The target was an acyltransferase from Parahaliea maris, possibly a single domain of it.

Target sequence: MYGMNTAKILIWSLARVLPGHPIKTFTGRVRCRIGQKLVKEASPESIFAERLDLRGFDVKLGKLSGLGYDCLVITAGSHIHIGDRVTMGPRCTLVCNTHHFSVQGSEWVDSPSSKPIVIGDECFIATGATILGGVSIGSRSIVAAGAVVTEDVPPNSFVAGVPATVKRTTTPDRHHSNYKNCEENASSG

Starting minibinder: MIEVDSVLAFEDEDGDVYFLVRVETEEQAGFVFFDEDGNVLEPEAFDEISEEINNDGDVLVSDADEEQVDFMIEKVEELDEDELNELIEKMYS

Computed backbone of the complex, before any changes:
């Protein structure tokens, strides 16, 4: 971590332990407001849950999206973009950096890299999932609890496993059944 | 206003069916997990079926059919918005 964000790290280290529900309590709302100010861009409706560990602030958070309890976020000079209405469970890890070790002669050589993470709108990142750098998760996708996502996830997908693989693609039609057809019926009739 | 956006069905090897339902309220959007009878399940139940899938267990994942979606809409509409918000928030914890 290069020290350009030292003040932000200190501020967040104090804010992250403010207790309480992010919406229903005063201290929870203060924590969220501080997080929203520290990151590169955040909706005022975004959630920064208790004990969230931010180790980088080049993060964009959309409306009704949150970084969950005890999550770990490491940007390491890259960036993370999270769209609207993303649900993130506790203890998730979003890590942009990786270390590629190789052998040159008789020595281990550390070749660090940092790549962005993108999470599309309406995704569910379930409890304890890990998202590695360079991964884009397409909109309306679900990452199973405990999964480790190392490659891009198409939209409308359920992924699971270590490493995660697509187990199912889902139908993208949000106008499923009668509860969603009011606007379409009005325009066509 | 409460919306049901999508319903994903899970069938375990015993033939039991579960639904992961994406819902949107005026305050937030999130997920609630149901059994096939429409009873709300704790988030740990979804964590368990996820772990079974992660370990290559025989769980079939599919889009819910129209009848199942209609059933889930009915069950979600039986909950008031405060109840639904509490259930969504449990999935964060």
């Amino acid at each position: 971590m290069y020290g350009m964000n030292t003040a932000k790290i200190l501020i967040w280290s104090l804010a992250r332990v403010l207790p309480g529900h992010p919406i229903k309590t005063f201290t929870g709302r203060v924590r969220c407001r501080i997080g929203q100010k520290l990151v590169k861009e955040a909706s005022p409706e975004s959630i920064f849950a208790e004990r969230l560990d931010l180790r980088g602030f080049d993060v964009k958070l959309g409306k009704l999206s949150g970084l969950g309890y005890d999550c770990l976020v490491i940007t390491a000079g890259s960036h993370i973009h999270i769209g609207d209405r993303v649900t993130m469970g506790p203890r998730c890890t979003l890590v942009c950096n990786t270390h590629h070790f190789s052998v040159q002669g008789s020595e281990w050589v550390d070749s660090p890299s940092s790549k962005p993470i993108v999470i599309g709108d309406e995704c569910f990142i379930a409890t304890g999932a890990t998202i590695l750098g360079g991964v884009s998760i397409g909109s309306r996708s679900i990452v199973a609890a405990g999964a480790v996502v190392t490659e891009d996830v198409p939209p409308n997908s359920f992924v699971a496993g270590v490493p995660a693989t697509v187990k199912r693609t889902t139908t993208p039609d949000r106008h499923h059944s009668n509860y969603k057809n009011c606007e379409e019926n009005a325009s066509s009739g | 206003m409460i919306e049901v956006d999508s319903v994903l069905a899970f069938e375990d090897e015993d033939g039991d069916v579960y639904f992961l339902v994406r819902v949107e309220t005026e305050e937030q959007a999130g997920f609630v997990f149901f059994d096939e009878d429409g009873n709300v399940l704790e988030p740990e139940a979804f964590d368990e079926i996820s772990e079974e899938i992660n370990n290559d267990g025989d769980v079939l994942v599919s889009d819910a059919d129209e009848e199942q979606v209609d059933f889930m809409i009915e069950k979600v509409e039986e909950l008031d918005e405060d109840e639904l918000n509490e259930l969504i928030e449990k999935m964060y914890s």

All structures and binding effects described here were computed, and none was measured.

The first variant, Asn85Asp, left predicted binding about the same, so the starting design remained the running best. Neither amide nor carboxylate made a lasting target contact from this spot on the binder's third helix.

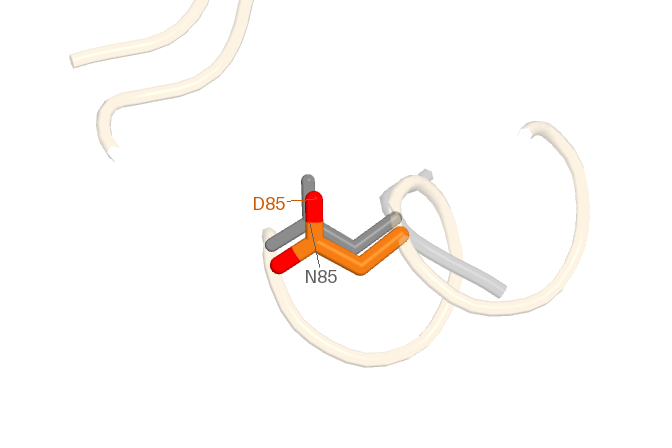
Asn85Asp, with the old side chain gray and the new one orange; target residues, blue in these close-ups, are too distant to appear here. Only one of the repeated predictions is pictured each time, with dashes for its possible hydrogen bonds; the discussion ignores those that don't recur across predictions.

Ile53Ala with Val61Ile was predicted to bind better and became the running best. In the first helix, Ile53 had touched the target's Phe158, Ala160 and Lys167, whereas alanine reached only Phe158. On the fourth strand, Ile61 kept valine's contact with Phe158, lost the target's Arg168 and made a backbone hydrogen bond to its Thr169. The binder shifted, and its Leu8 left Phe158. Repacking around that ring may have helped, but neither mutation was tested alone.

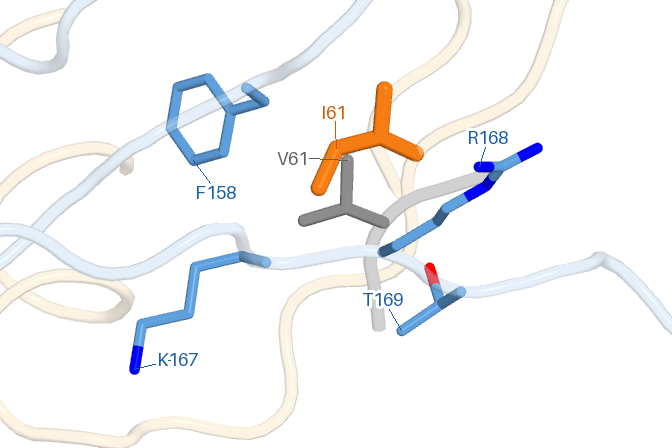
Val61Ile beside target Phe158, Lys167, Arg168 and Thr169.

With Met91Leu, predicted binding was essentially unchanged, and methionine stayed. Both hydrophobic side chains reached from the third helix to the target's Phe124. Leucine also touched target Thr87, and the binder's Tyr92 gained contacts with target Gly68, Tyr69 and Met88, without evident benefit.

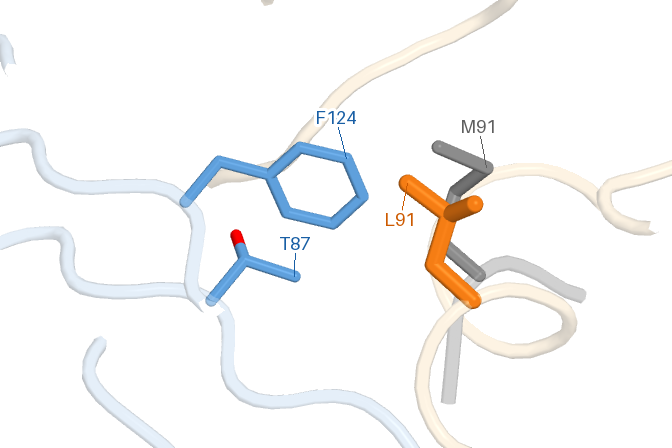
Met91Leu with target Thr87 and Phe124.

Asp63Ile with Asp65Ile was predicted to bind far worse and was discarded. Neither aspartate, on the fourth strand and the following loop, had a steady target contact in the running best, and the variant could not be placed reliably. Lost contacts do not explain this, though replacing two charges with greasy side chains may have unsettled the binder itself.

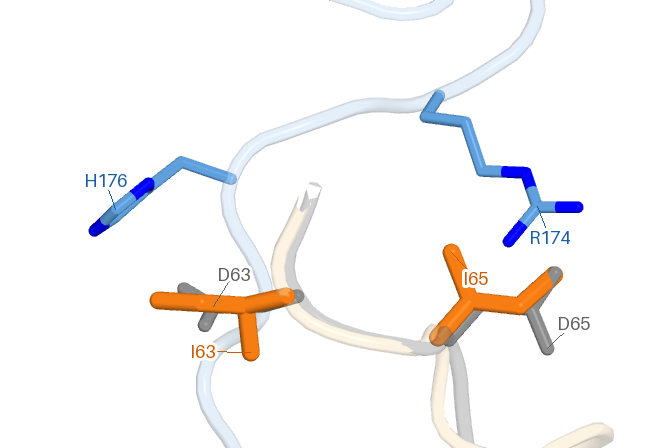
Asp63Ile and Asp65Ile, overlaid on the earlier pose near target Arg174 and His176.

Asp47His with Leu60Phe made little difference to predicted binding and was not kept. Histidine in the first helix lay against the target's Ala145, as aspartate had. On the fourth strand, Leu60 had grazed target Thr169, and phenylalanine only grazed Arg168 and Thr170. The binder moved, but neither ring found much to grip.

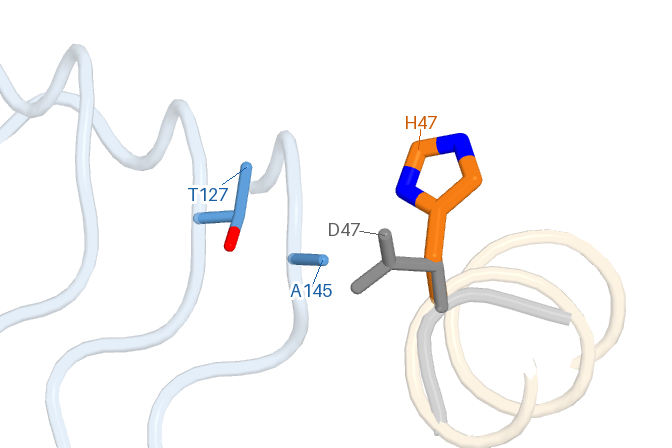
Asp47His beside target Thr127 and Ala145.

Tyr92Lys was predicted to diminish binding sharply and was dropped. Near the end of the third helix, tyrosine had rested against the target's Ile47, Gly66, Tyr69 and Thr87. Lysine retained only Thr87, and the binder shifted. Its slender chain apparently could not cover the surface occupied by the flat ring.

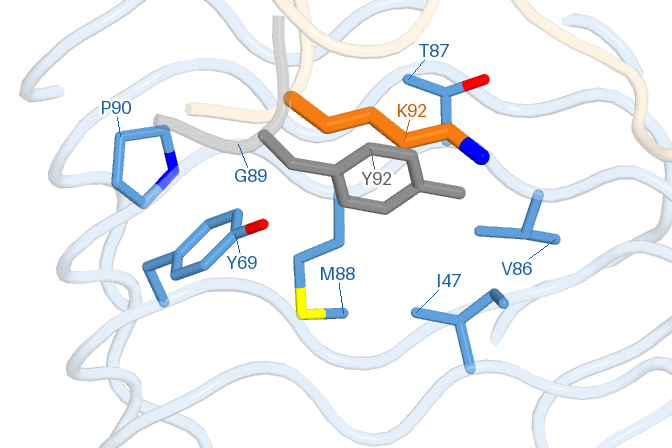
Tyr92Lys among target Ile47, Tyr69, Thr87 and nearby residues.

Predicted binding was much weaker with Ile2Leu and Asn54Gly, which were set aside. Ile2, in the opening loop, had no steady target contact. Asn54, in the first helix, had hydrogen-bonded to the backbone of the target's Ala145 and Gly161. The variant had no dependable binding position. Glycine lacks the bonding amide and tends to loosen helices, making it the likelier cause, although it was not isolated.

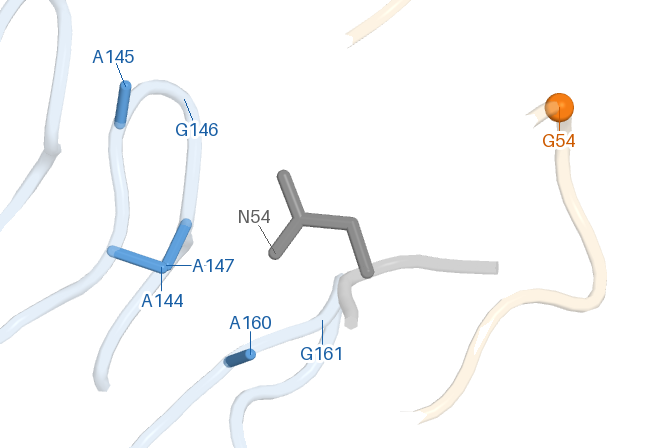
Asn54Gly, overlaid on the earlier pose near target Ala145, Gly161 and their neighbors.

Phe46Ala was predicted to bind far worse, so phenylalanine was retained. Its ring had extended from the first helix onto the target's Phe124 and Ala126. With only a methyl group there, no convincing complex emerged, suggesting that this hydrophobic patch needed a bulky partner.

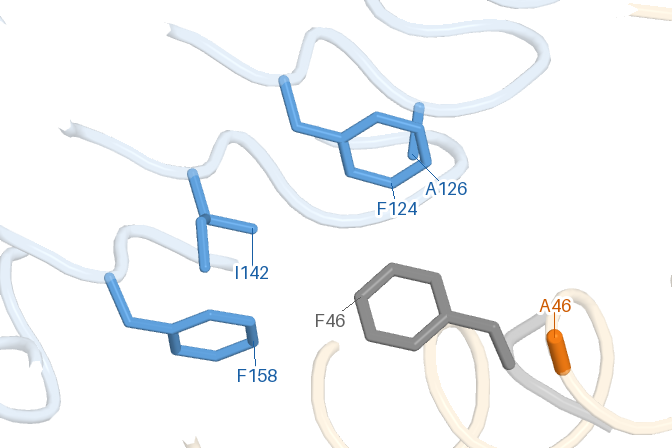
Phe46Ala with target Phe124, Ala126, Ile142 and Phe158.

For Ser50Val, predicted binding was much weaker, and the running best stood. Serine, a turn further along that helix, had nestled against the target's Ala144 and Ala145 and hydrogen-bonded to the Ala145 backbone. The variant's placement was uncertain. Valine has no hydroxyl, and its branched side chain may have crowded this close approach.

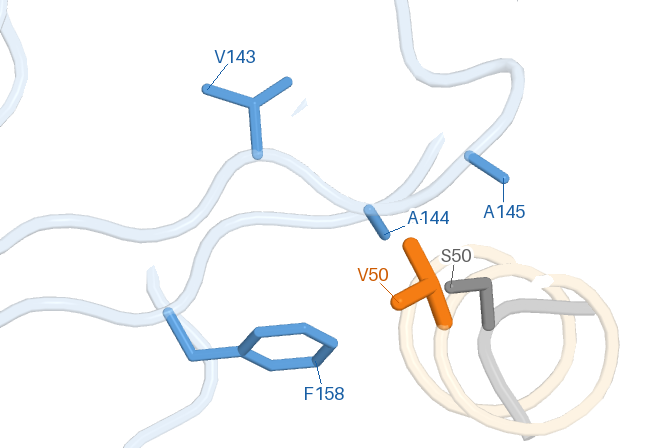
Ser50Val, overlaid on the earlier pose beside target Val143, Ala144, Ala145 and Phe158.

Phe31Gly was predicted to diminish binding greatly and went no further. Phenylalanine on the third strand had covered the target's Thr87 and Phe124, and without it the binder could not be positioned with confidence. Glycine probably left a hole at the interface and may also have weakened the strand.

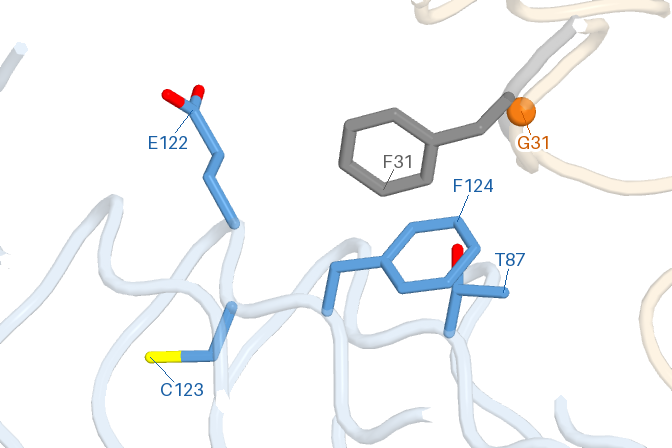
Phe31Gly with target Thr87, Glu122, Cys123 and Phe124.

Arg22Leu left predicted binding roughly level and was not adopted. From the second strand, arginine had hydrogen-bonded to the backbone of the target's Arg85 and Glu122. Leucine instead touched the target's Ile11 and Ile34, with the binder docked differently. The tie therefore did not show that leucine suited the original site.

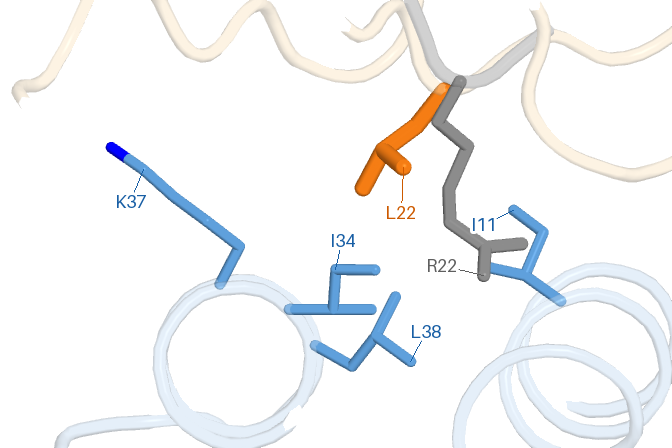
Arg22Leu, with the old binder overlaid on the new pose near target Ile11, Ile34, Lys37 and Leu38.

Ser6Arg was predicted to boost binding greatly and became the running best. Serine on the first strand had only brushed the target's Arg140. Arginine lay along that residue and hydrogen-bonded to its backbone and to target Thr170. Its reach and hydrogen bonds seemingly outweighed the nearby like charge. Elsewhere, the binder's Glu24 met target Arg85, while its Glu89 and the backbone of its Tyr92 hydrogen-bonded to target Tyr69.

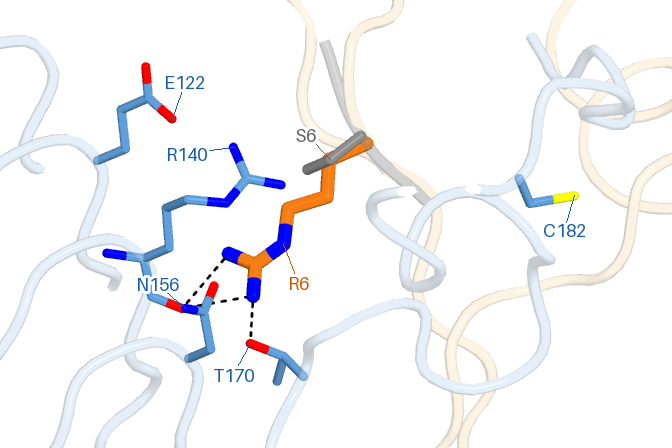
Ser6Arg among target Glu122, Arg140, Asn156, Thr170 and Cys182.

Ile61Gly was predicted to bind worse, so isoleucine stayed. In the running best, Ile61 leaned on the target's Phe158 and Arg168 and made a backbone hydrogen bond to Arg168. Glycine merely skimmed target Arg168 through Thr170. The binder's Val4 gained target Tyr179, but its Glu24 lost Arg85. A branched hydrophobic side chain probably both covered Phe158 and steadied the strand.

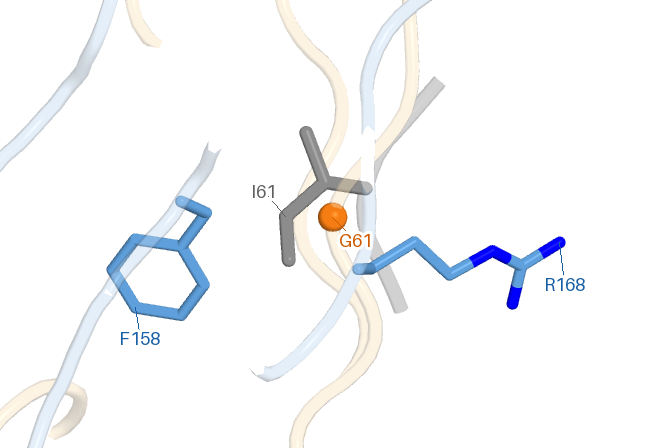
Ile61Gly beside target Phe158 and Arg168.

Predicted binding was stronger with Gln28Met, which became the running best. Glutamine, in the loop before the third strand, had touched the target's Ile23. Methionine reached both Ile23 and His21, and the binder's Asn85 gained a backbone hydrogen bond to that histidine. A flexible nonpolar chain plausibly suited this target loop better than an amide.

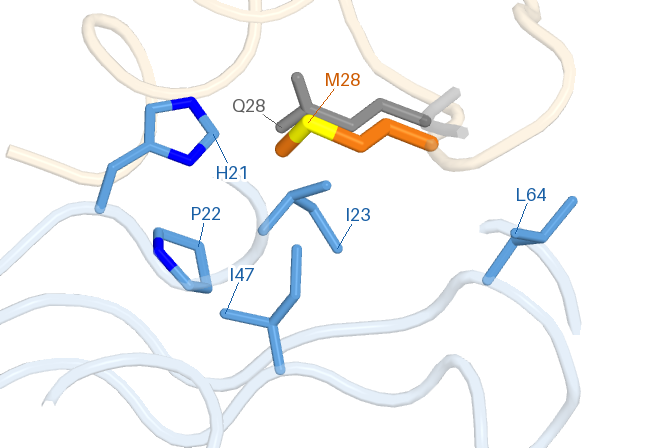
Gln28Met with target His21, Pro22, Ile23, Ile47 and Leu64.

Met1Arg had no appreciable effect on predicted binding and was left out. Neither side chain at the binder's N-terminus held a steady target contact, so the added charge had no lasting partner there.

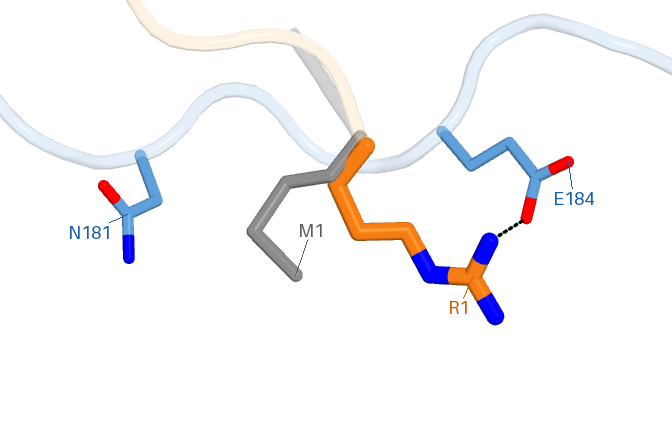
Met1Arg near target Asn181 and Glu184.

Glu77Asp was predicted to bind about equally well and was not carried forward. Neither acid engaged the target steadily from the second helix. Hydrogen bonds appeared elsewhere, from the binder's Ile61 to target Arg168 and from its Asp63 to target Thr171, without a clear gain.

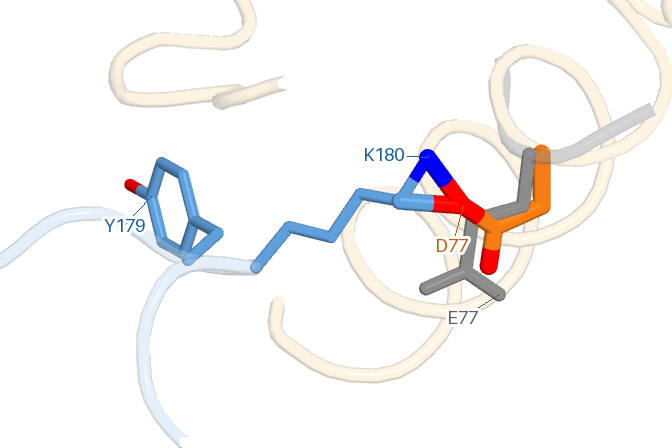
Glu77Asp near target Tyr179 and Lys180.

With Phe31Met, predicted binding held steady, and phenylalanine remained. Methionine preserved the contacts with the target's Thr87 and Phe124. Set beside the glycine result, this suggested that the position needed hydrophobic bulk, though not necessarily a ring.

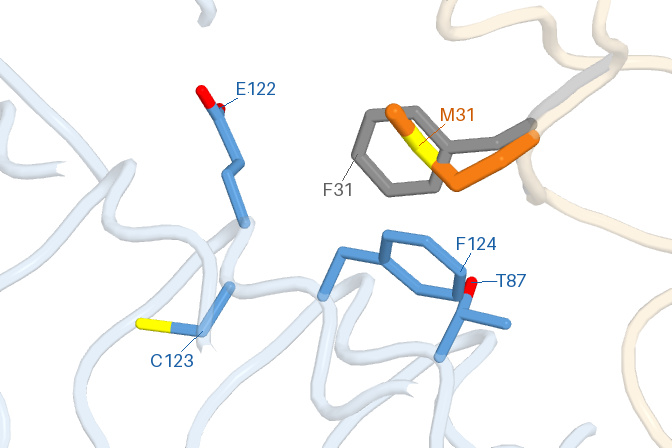
Phe31Met with target Thr87, Glu122, Cys123 and Phe124.

Asn85Asp with Tyr92Arg was predicted to bind about as well as the running best and did not replace it. Aspartate kept the backbone hydrogen bond to the target's His21. Arginine retained tyrosine's contacts with target Ile47, Gly66, Gly68 and Tyr69, including the backbone pairing with Tyr69, but lost Thr87, Met88 and the hydrogen bond to Gly66. Its flat guanidinium may have mimicked the ring better than lysine did, although other mutations also separated those two variants.

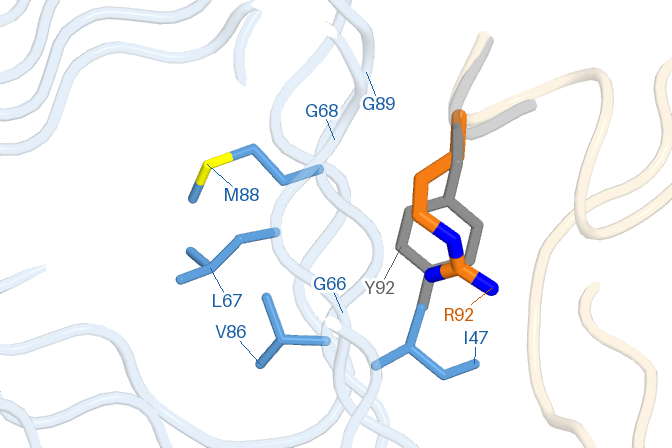
Tyr92Arg among target Ile47, Gly66, Gly68, Met88 and nearby residues.

The best design overall carried Ser6Arg, Gln28Met, Ile53Ala and Val61Ile. It was predicted to bind far better than the starting design, with a confidently modelled interface.

Final sequence: MIEVDRVLAFEDEDGDVYFLVRVETEEMAGFVFFDEDGNVLEPEAFDEISEEANNDGDVLISDADEEQVDFMIEKVEELDEDELNELIEKMYS

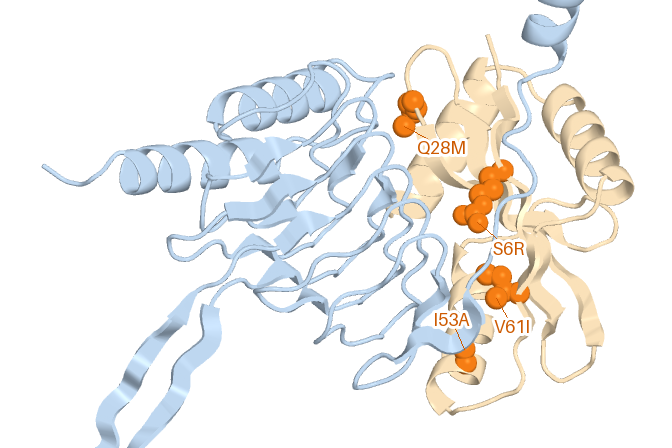
The final complex, with the target pale blue, the binder pale orange and side chains that differ from the start as orange spheres.

The predictions favored hydrophobic cover for the target's Phe124 and Phe158. Around Phe124, that meant phenylalanine at binder position 46 and phenylalanine or methionine at 31. At Phe158, it meant isoleucine at 61, which arrived together with alanine at 53. Against the target's backbone at Ala145 and Gly161, they favored small hydrogen-bonding side chains, Ser50 and probably Asn54.

Further out, the predictions favored arginine at binder position 6, reaching the target's Arg140 backbone and Thr170, and methionine at 28, against its His21 and Ile23. Position 92 suited a long, flat side chain beside target Ile47 and Tyr69, either tyrosine or, tested only alongside Asp85, arginine. They disfavored glycine at 31 or 61, alanine at 46, valine at 50, lysine at 92, isoleucines at both 63 and 65, and probably glycine at 54. The mutations tried at binder positions 1, 47, 60, 77, 85 and 91 offered no predicted advantage.